Scientist: The starting design is a nanobody against the allosteric (dimerisation) domain of 2-isopropylmalate synthase LeuA from Actinomycetota.

Target: MFERPAIISIEESAAEDHTRVAITLSWHDERYRGEAVGLSDPALRPRLVGEATLRAVEQVAHNRIRLRLGAVATTDLGPSQVAMAQVELDGDNGPFVGSALLKDRDASAATVRAVLDAINRRLEQVL

Nanobody: QVQLVESGGGLVQAGGSLRLSCAASESISRFDFMGWFRQAPGPEREFVATISSDGSETYYRNSVKGRFTISRDNAKNTVYLQMNNMKPEDTAVYYCAASYRFSMLLLEQYDYWGQGTQVTVSS

Predicted starting complex, target first:
């Protein structure tokens, strides 16, 4: 299988005291959505993005896998910034780690790509 | 089945302090997050604070940040909420909750709930 889930949209909406993140992925011409809600705190934003991404991936897999986000971070790598994610899969050796460079300072998109990078090989075995 | 039992509620004067406890019937290290919610007269139970299994992540509702502290004692299977500088608007029934994954504001992601303890702040 050469195809992998692709990012359709990253939607972030903030109310006074909470933020909702919704990630929509594309797989075989179908769309799959995941959401996460938390406090309106910029430091929490990457974790919400990562959690929403995993919820979307679980929908792509029709709930055949259960995923937990261990950690997310953004760090400098020389002149670049890198998003990193640590993901755990029930019933498998873990954790899995993934990374993605930020493009145009878009930390949310990079976080989604880092989460997908962490689990791509395992997704190929399920999908 | 895991049981969560809250204690430490009561009446306190504005500006005073209370400490709530949530004792679990099993090891609390099994839960990725444990937290506190409250319900005043009104339709919705609202998030107060949450703490991760190793204590490295804590999150607070903005209105209690700096006044309330969530903590845990794994040896006693207990999570605490220290409430300082209390205000009349903190009056509510306080509930303890536990989740097997990251959960903060989404009530439906919490797997277990306590029965609640009343906290009343008088002026």
């Amino acid at each position: 299988m050469f195809e992998r889930p692709a990012i359709i949209s990253i939607e972030e909406s903030a109310a006074e005291d909470h933020t909702r993140v919704a990630i929509t992925l594309s797989w075989h011409d179908e769309r799959y959505r995941g959401e996460a809600v938390g406090l309106s705190d910029p430091a929490l934003r990457p974790r919400l993005v990562g959690e929403a991404t995993l919820r979307a991936v679980e929908q792509v897999a029709h709930n055949r896998i259960r995923l937990r986000l261990g950690a997310v971070a953004t760090t400098d790598l020389g002149p670049s910034q890198v998003a990193m994610a640590q993901v755990e899969l029930d019933g498998d050796n873990g954790p899995f780690v993934g990374s993605a460079l930020l493009k145009d300072r878009d930390a949310s998109a990079a976080t989604v790509r880092a989460v997908l990078d962490a689990i791509n090989r395992r997704l190929e075995q399920v999908l | 089945q895991v049981q969560l039992v809250e204690s430490g509620g009561g009446l306190v004067q504005a500006g005073g302090s209370l400490r709530l406890s949530c004792a679990a019937s099993e090891s609390i290290s099994r839960f990725d997050f444990m937290g506190w919610f409250r319900q005043a007269p009104g339709p919705e139970r609202e998030f107060v604070a949450t703490i991760s299994s190793d204590g490295s992540e804590t999150y607070y509702r903005n209105s209690v940040k700096g006044r309330f502290t969530i903590s845990r004692d794994n040896a006693k299977n207990t999570v605490y909420l220290q409430m300082n500088n209390m205000k009349p608007e903190d009056t509510a029934v306080y509930y303890c909750a536990a989740s097997y994954r990251f959960s903060m504001l989404l009530l439906e992601q919490y797997d277990y709930w306590g029965q609640g303890t009343q906290v009343t702040v008088s002026s």

Numbering is sequential along each chain, with no antibody scheme. How does it sit?

Colleague: Every structure and binding outcome here is computed, not measured. In CDR3, R101 pairs with target E58, F102 lies against target helix residues, and M104, L105 and L106 cover a strand around target V37. CDR2's E57 and Y59 meet target R47 and L44 respectively. CDR1's D32 pairs with target R68, and framework F47 touches target L39.

Scientist: Y59 rests against target L44. What does the replacement Y59L do?

Colleague: It is predicted to weaken binding, so the starting design remains the running best. No reliable pose emerges; leucine may be a poor substitute for the long, polar-tipped ring.

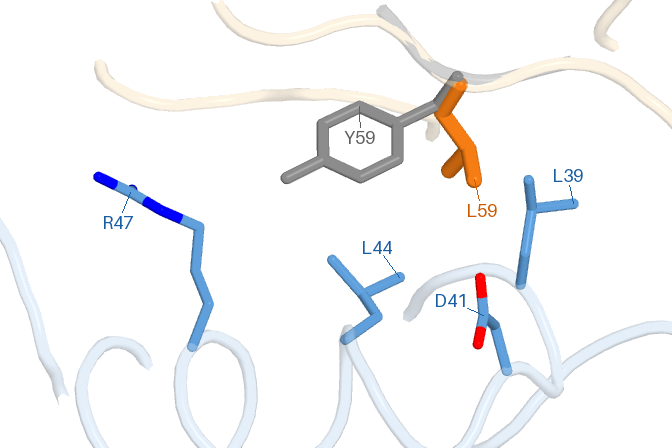
Y59L (old side chain gray, new orange) is overlaid on the earlier pose beside target L39, D41, L44 and R47 (blue). Dashes in these pictures mark polar contacts in a single prediction; a bond that most other predictions lack is treated as absent in the text.

Scientist: And M104T, where methionine lies across target G38, L39 and L44?

Colleague: Computed binding goes down sharply, and the placement becomes uncertain. Short, polar threonine probably cannot span this greasy patch between strand and helix.

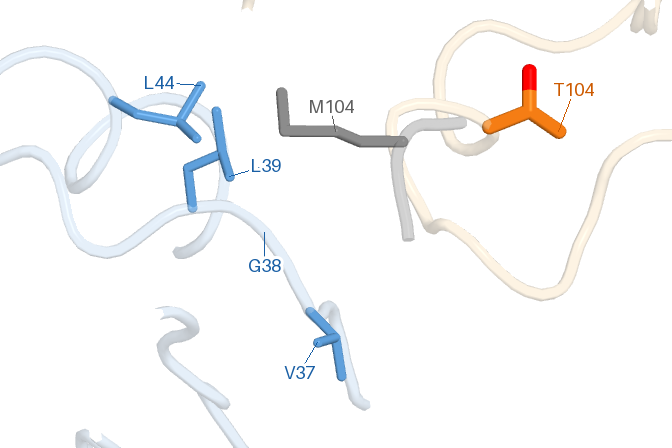
M104T is overlaid near target G38, L39 and L44.

Scientist: Y100, in CDR3, only grazes target R66 and R68. What about Y100W?

Colleague: Predicted binding is stronger, making this candidate the running best. Tryptophan lies against target R66, L67, R68 and D90, and its backbone hydrogen-bonds to R68. Target R68 also gains contact with the nanobody's R101 but loses its salt bridge to D32. The broader ring likely covers surface that tyrosine hardly reaches.

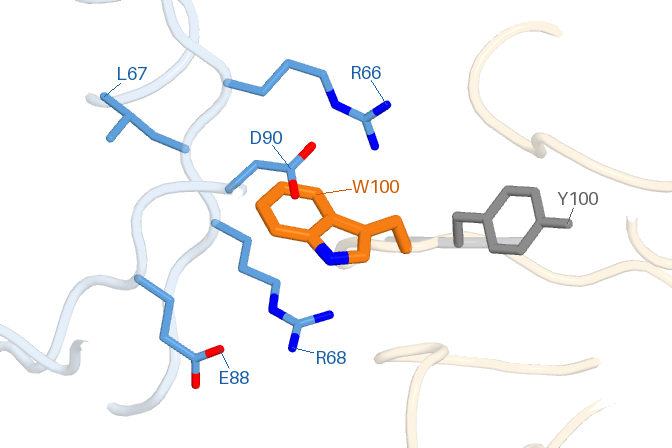
Y100W is shown with target R66, L67, R68 and D90.

Scientist: F102 nestles among target L44, R47, L48 and E51. How does F102P fare?

Colleague: It is predicted to impair binding severely, with no dependable pose. Proline removes the aromatic surface and constrains the loop, and either could matter.

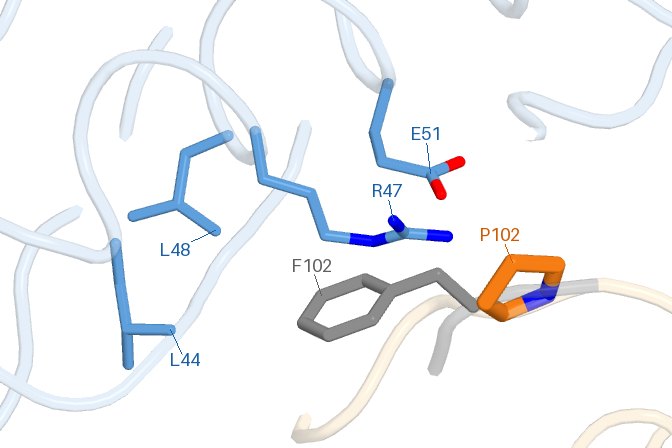
F102P is shown with target L44, R47, L48 and E51.

Scientist: R101 pairs with target E58, hydrogen-bonds to L67's backbone, and touches R68 and R55, though R55 and nearby R66 share its charge. What about R101E?

Colleague: Predicted binding is far weaker, and the arrangement is unresolved. Despite the positive neighbours, the salt bridge and hydrogen bond seem to matter more, and glutamate would repel target E58.

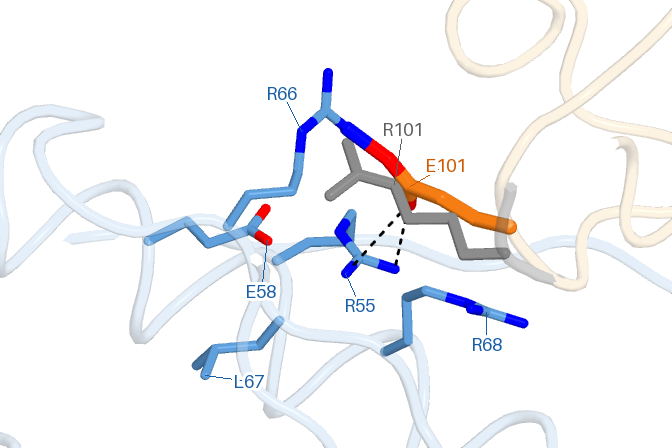
R101E is shown with target R55, E58, R66 and L67.

Scientist: R30, in CDR1, just brushes target R68. What does R30N do?

Colleague: It is predicted to be tolerated, with essentially no change, and is not carried forward. Asparagine skims the same residue, suggesting that this side chain contributes little.

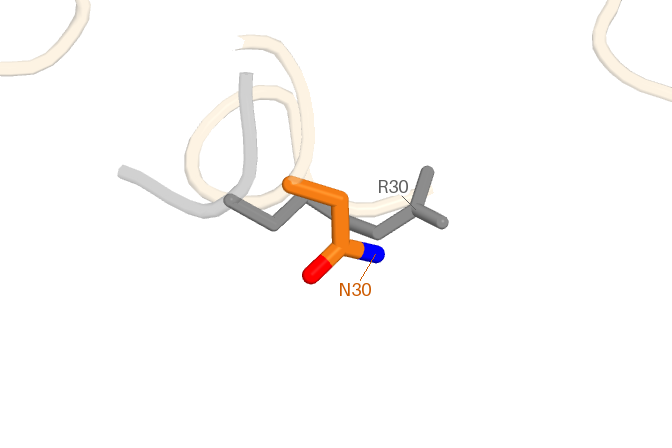
R30N is shown with no target residue close enough to draw.

Scientist: Now W100F, replacing the ring that covers target R66, L67, R68 and D90?

Colleague: Computed binding goes down. Phenylalanine makes only a backbone hydrogen bond to target R66, and the nanobody's R101 loses contact with target R68. Like tyrosine, it seems too small for this surface.

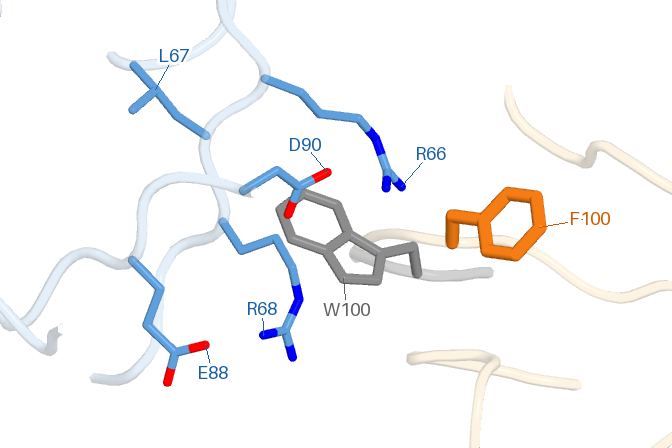
W100F is shown with target R66, L67, R68 and D90.

Scientist: What about F102L, at the ring lying against target L44, R47, L48 and E51?

Colleague: That is predicted to be very damaging, and no trustworthy pose results. Leucine is still hydrophobic, so size or flatness probably matters too.

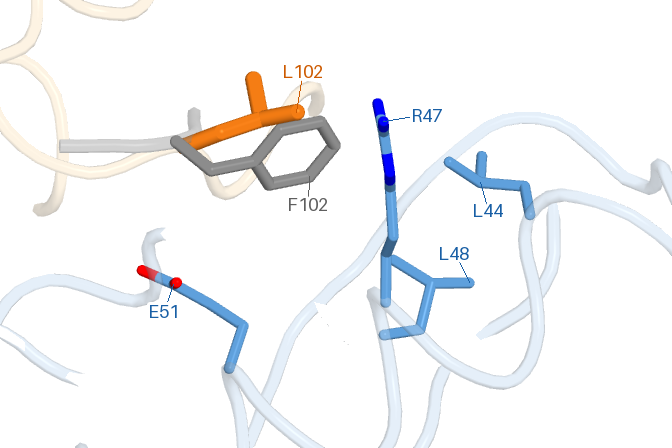
F102L is shown with target L44, R47, L48 and E51.

Scientist: L106 leans on target V37. What happens with L106F?

Colleague: Predicted binding is much weaker, with the nanobody's position in doubt. A rigid ring may fit poorly here, though the original contact alone doesn't explain so large a loss.

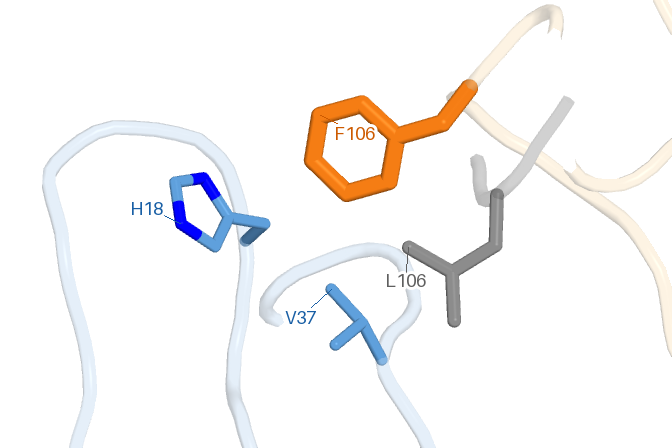
L106F is shown with target H18 and V37.

Scientist: E57 forms a salt bridge with target R47. And E57K?

Colleague: It is predicted to weaken binding greatly, leaving no convincing pose. Lysine would presumably turn that attraction into repulsion.

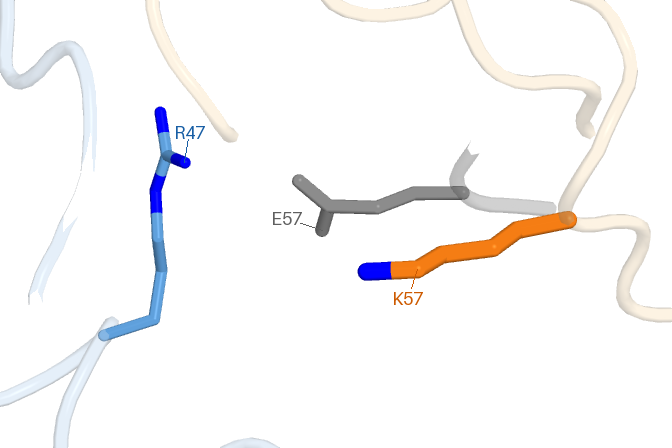
E57K is shown with target R47.

Scientist: How about F102I, again facing target L44, R47, L48 and E51?

Colleague: Computed binding drops steeply, and the docking is uncertain. Branched isoleucine, like leucine, probably cannot reproduce the ring's broad face against the helix.

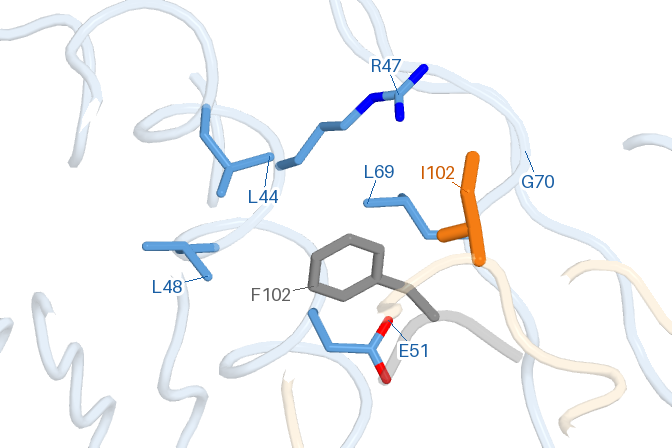
F102I is shown with target L44, R47, L48 and E51.

Scientist: Y59F removes the hydroxyl from the tyrosine beside target L44. What follows?

Colleague: It is predicted to impair binding. The ring now meets target L39 instead. Since leucine also falls short, the hydroxyl may help position the side chain, although no hydrogen bond is identified for it.

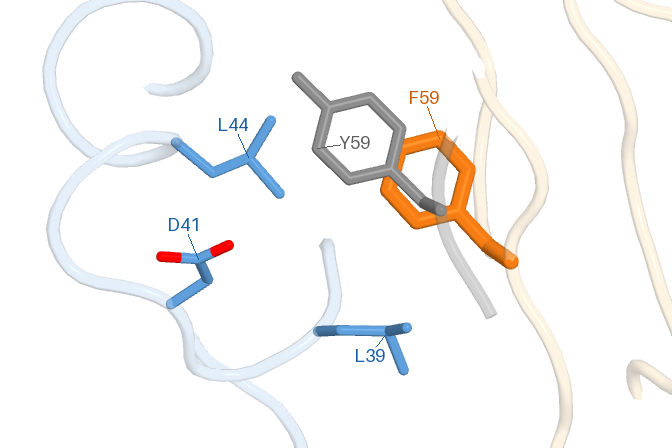
Y59F is shown with target L39, D41 and L44.

Scientist: L105 sits over target V37 and G38. What does L105P do?

Colleague: Predicted binding is far weaker, and no pose can be trusted. Proline likely shortens the hydrophobic reach, distorts the loop, or both.

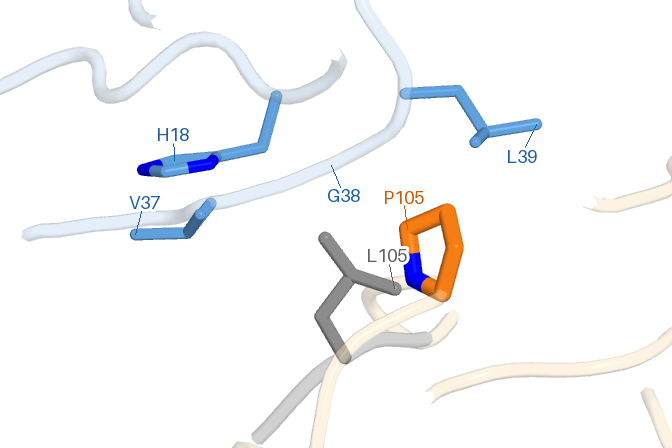
L105P is shown with target V37, G38 and L39.

Scientist: And R101Y, replacing the arginine that bonds with target E58 and L67?

Colleague: This candidate is predicted to be highly damaging, with an ill-defined placement. Tyrosine brings no repelling charge, which suggests that losing arginine's own interactions is enough to hurt.

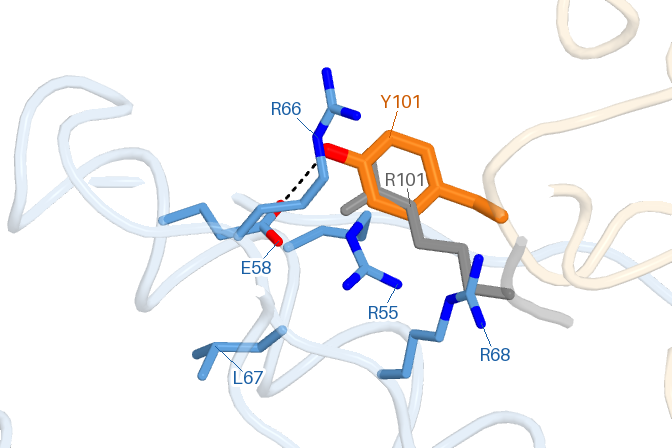
R101Y is shown with target R55, E58, R66 and L67.

Scientist: What about E57Y, at the glutamate paired with target R47?

Colleague: Computed binding falls a long way. Tyrosine settles against target L39 and L44, while the nanobody's F47, Y59 and L105 lose contact with target L39, L44 and G38, respectively. Y59 now hydrogen-bonds to target D17, D32 regains target R68, and R101 rests against target L67. These gains apparently cannot repay the lost salt bridge and packing.

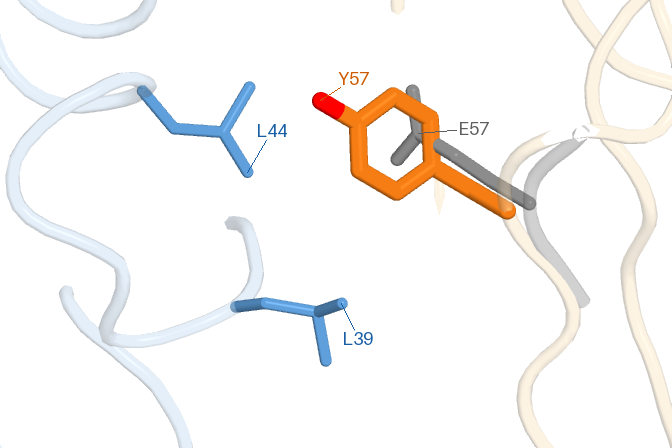
E57Y is shown near target L39 and L44, with the old binder overlaid on the new pose.

Scientist: And E57W, at that same partner of target R47?

Colleague: It is predicted to weaken binding, though less drastically. Tryptophan also meets target L39 and L44, and the same contacts are lost. Again the nanobody's Y59 reaches target D17, and D32 pairs with target R68. The contacts don't clearly explain the milder loss, but every replacement here points to the value of the negative charge.

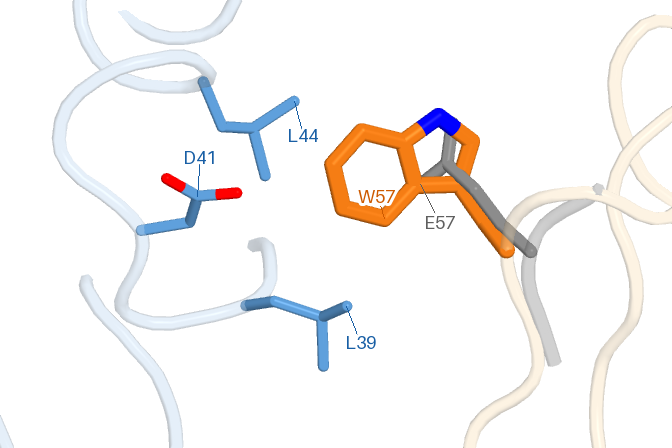
E57W is shown near target L39, D41 and L44, with the old binder overlaid on the new pose.

Scientist: In the running best, D32 lies near target E51, which is also negative. What does D32Q do?

Colleague: It is predicted to improve binding and joins Y100W in the running best. Glutamine hydrogen-bonds to the backbone of target L69. The benefit plausibly combines that bond with relief from repulsion.

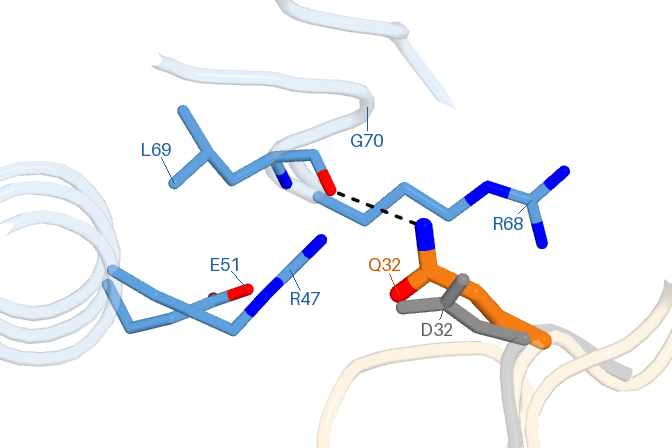
D32Q is shown with target E51, R68 and L69.

Scientist: What about F102K, where the ring meets target L44, R47, L48 and E51?

Colleague: Predicted binding is much weaker, without a credible pose. Lysine might pair with target E51, but it would put charge beside leucines and R47. Losing the ring is the likely common problem at this position.

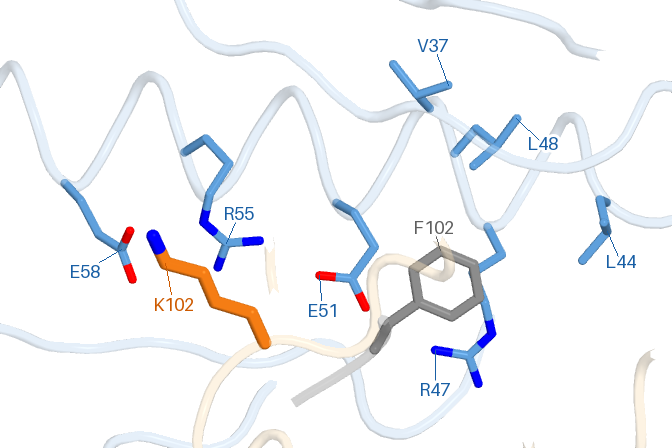
F102K is overlaid near target L44, R47, L48 and E51.

Scientist: Which design is best overall?

Colleague: The one carrying Y100W and D32Q. Its predicted binding is far stronger than the starting design's, with moderate confidence in the interface. In it, W100 also reaches target L89, the nanobody's D111 pairs with target R66, and R30's backbone hydrogen-bonds to target R68.

Its sequence: QVQLVESGGGLVQAGGSLRLSCAASESISRFQFMGWFRQAPGPEREFVATISSDGSETYYRNSVKGRFTISRDNAKNTVYLQMNNMKPEDTAVYYCAASWRFSMLLLEQYDYWGQGTQVTVSS

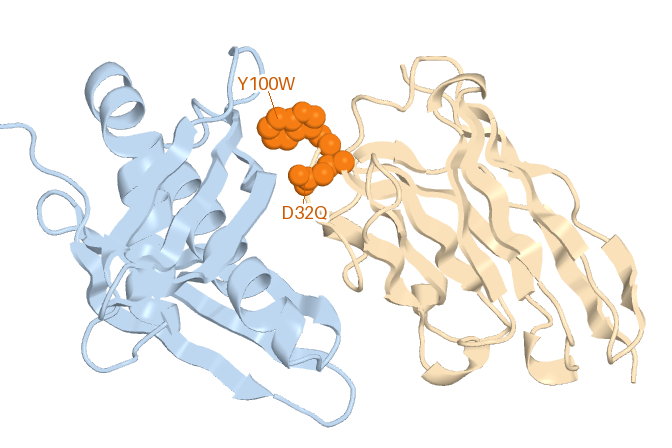
The final complex shows the target pale blue, the binder pale orange, and Y100W and D32Q as orange spheres.

Scientist: So what does this target want from a binder?

Colleague: The predictions favor a closely fitted CDR3: broad tryptophan at 100 over target R66 to R68, arginine at 101 for target E58 and the L67 backbone, and phenylalanine at 102 against the helix. Flexible, hydrophobic methionine at 104 and leucines at 105 and 106 suit the strand from target V37 to L39.

Around that loop, they favor glutamate at 57 for target R47, tyrosine at 59 beside target L44, and neutral, hydrogen-bonding glutamine at 32, while position 30 appears less particular. They argue against removing or reversing the charges at 57 and 101, smaller rings at 100, nonaromatic side chains at 102, proline at 102 or 105, a short polar residue at 104, and phenylalanine at 59 or 106.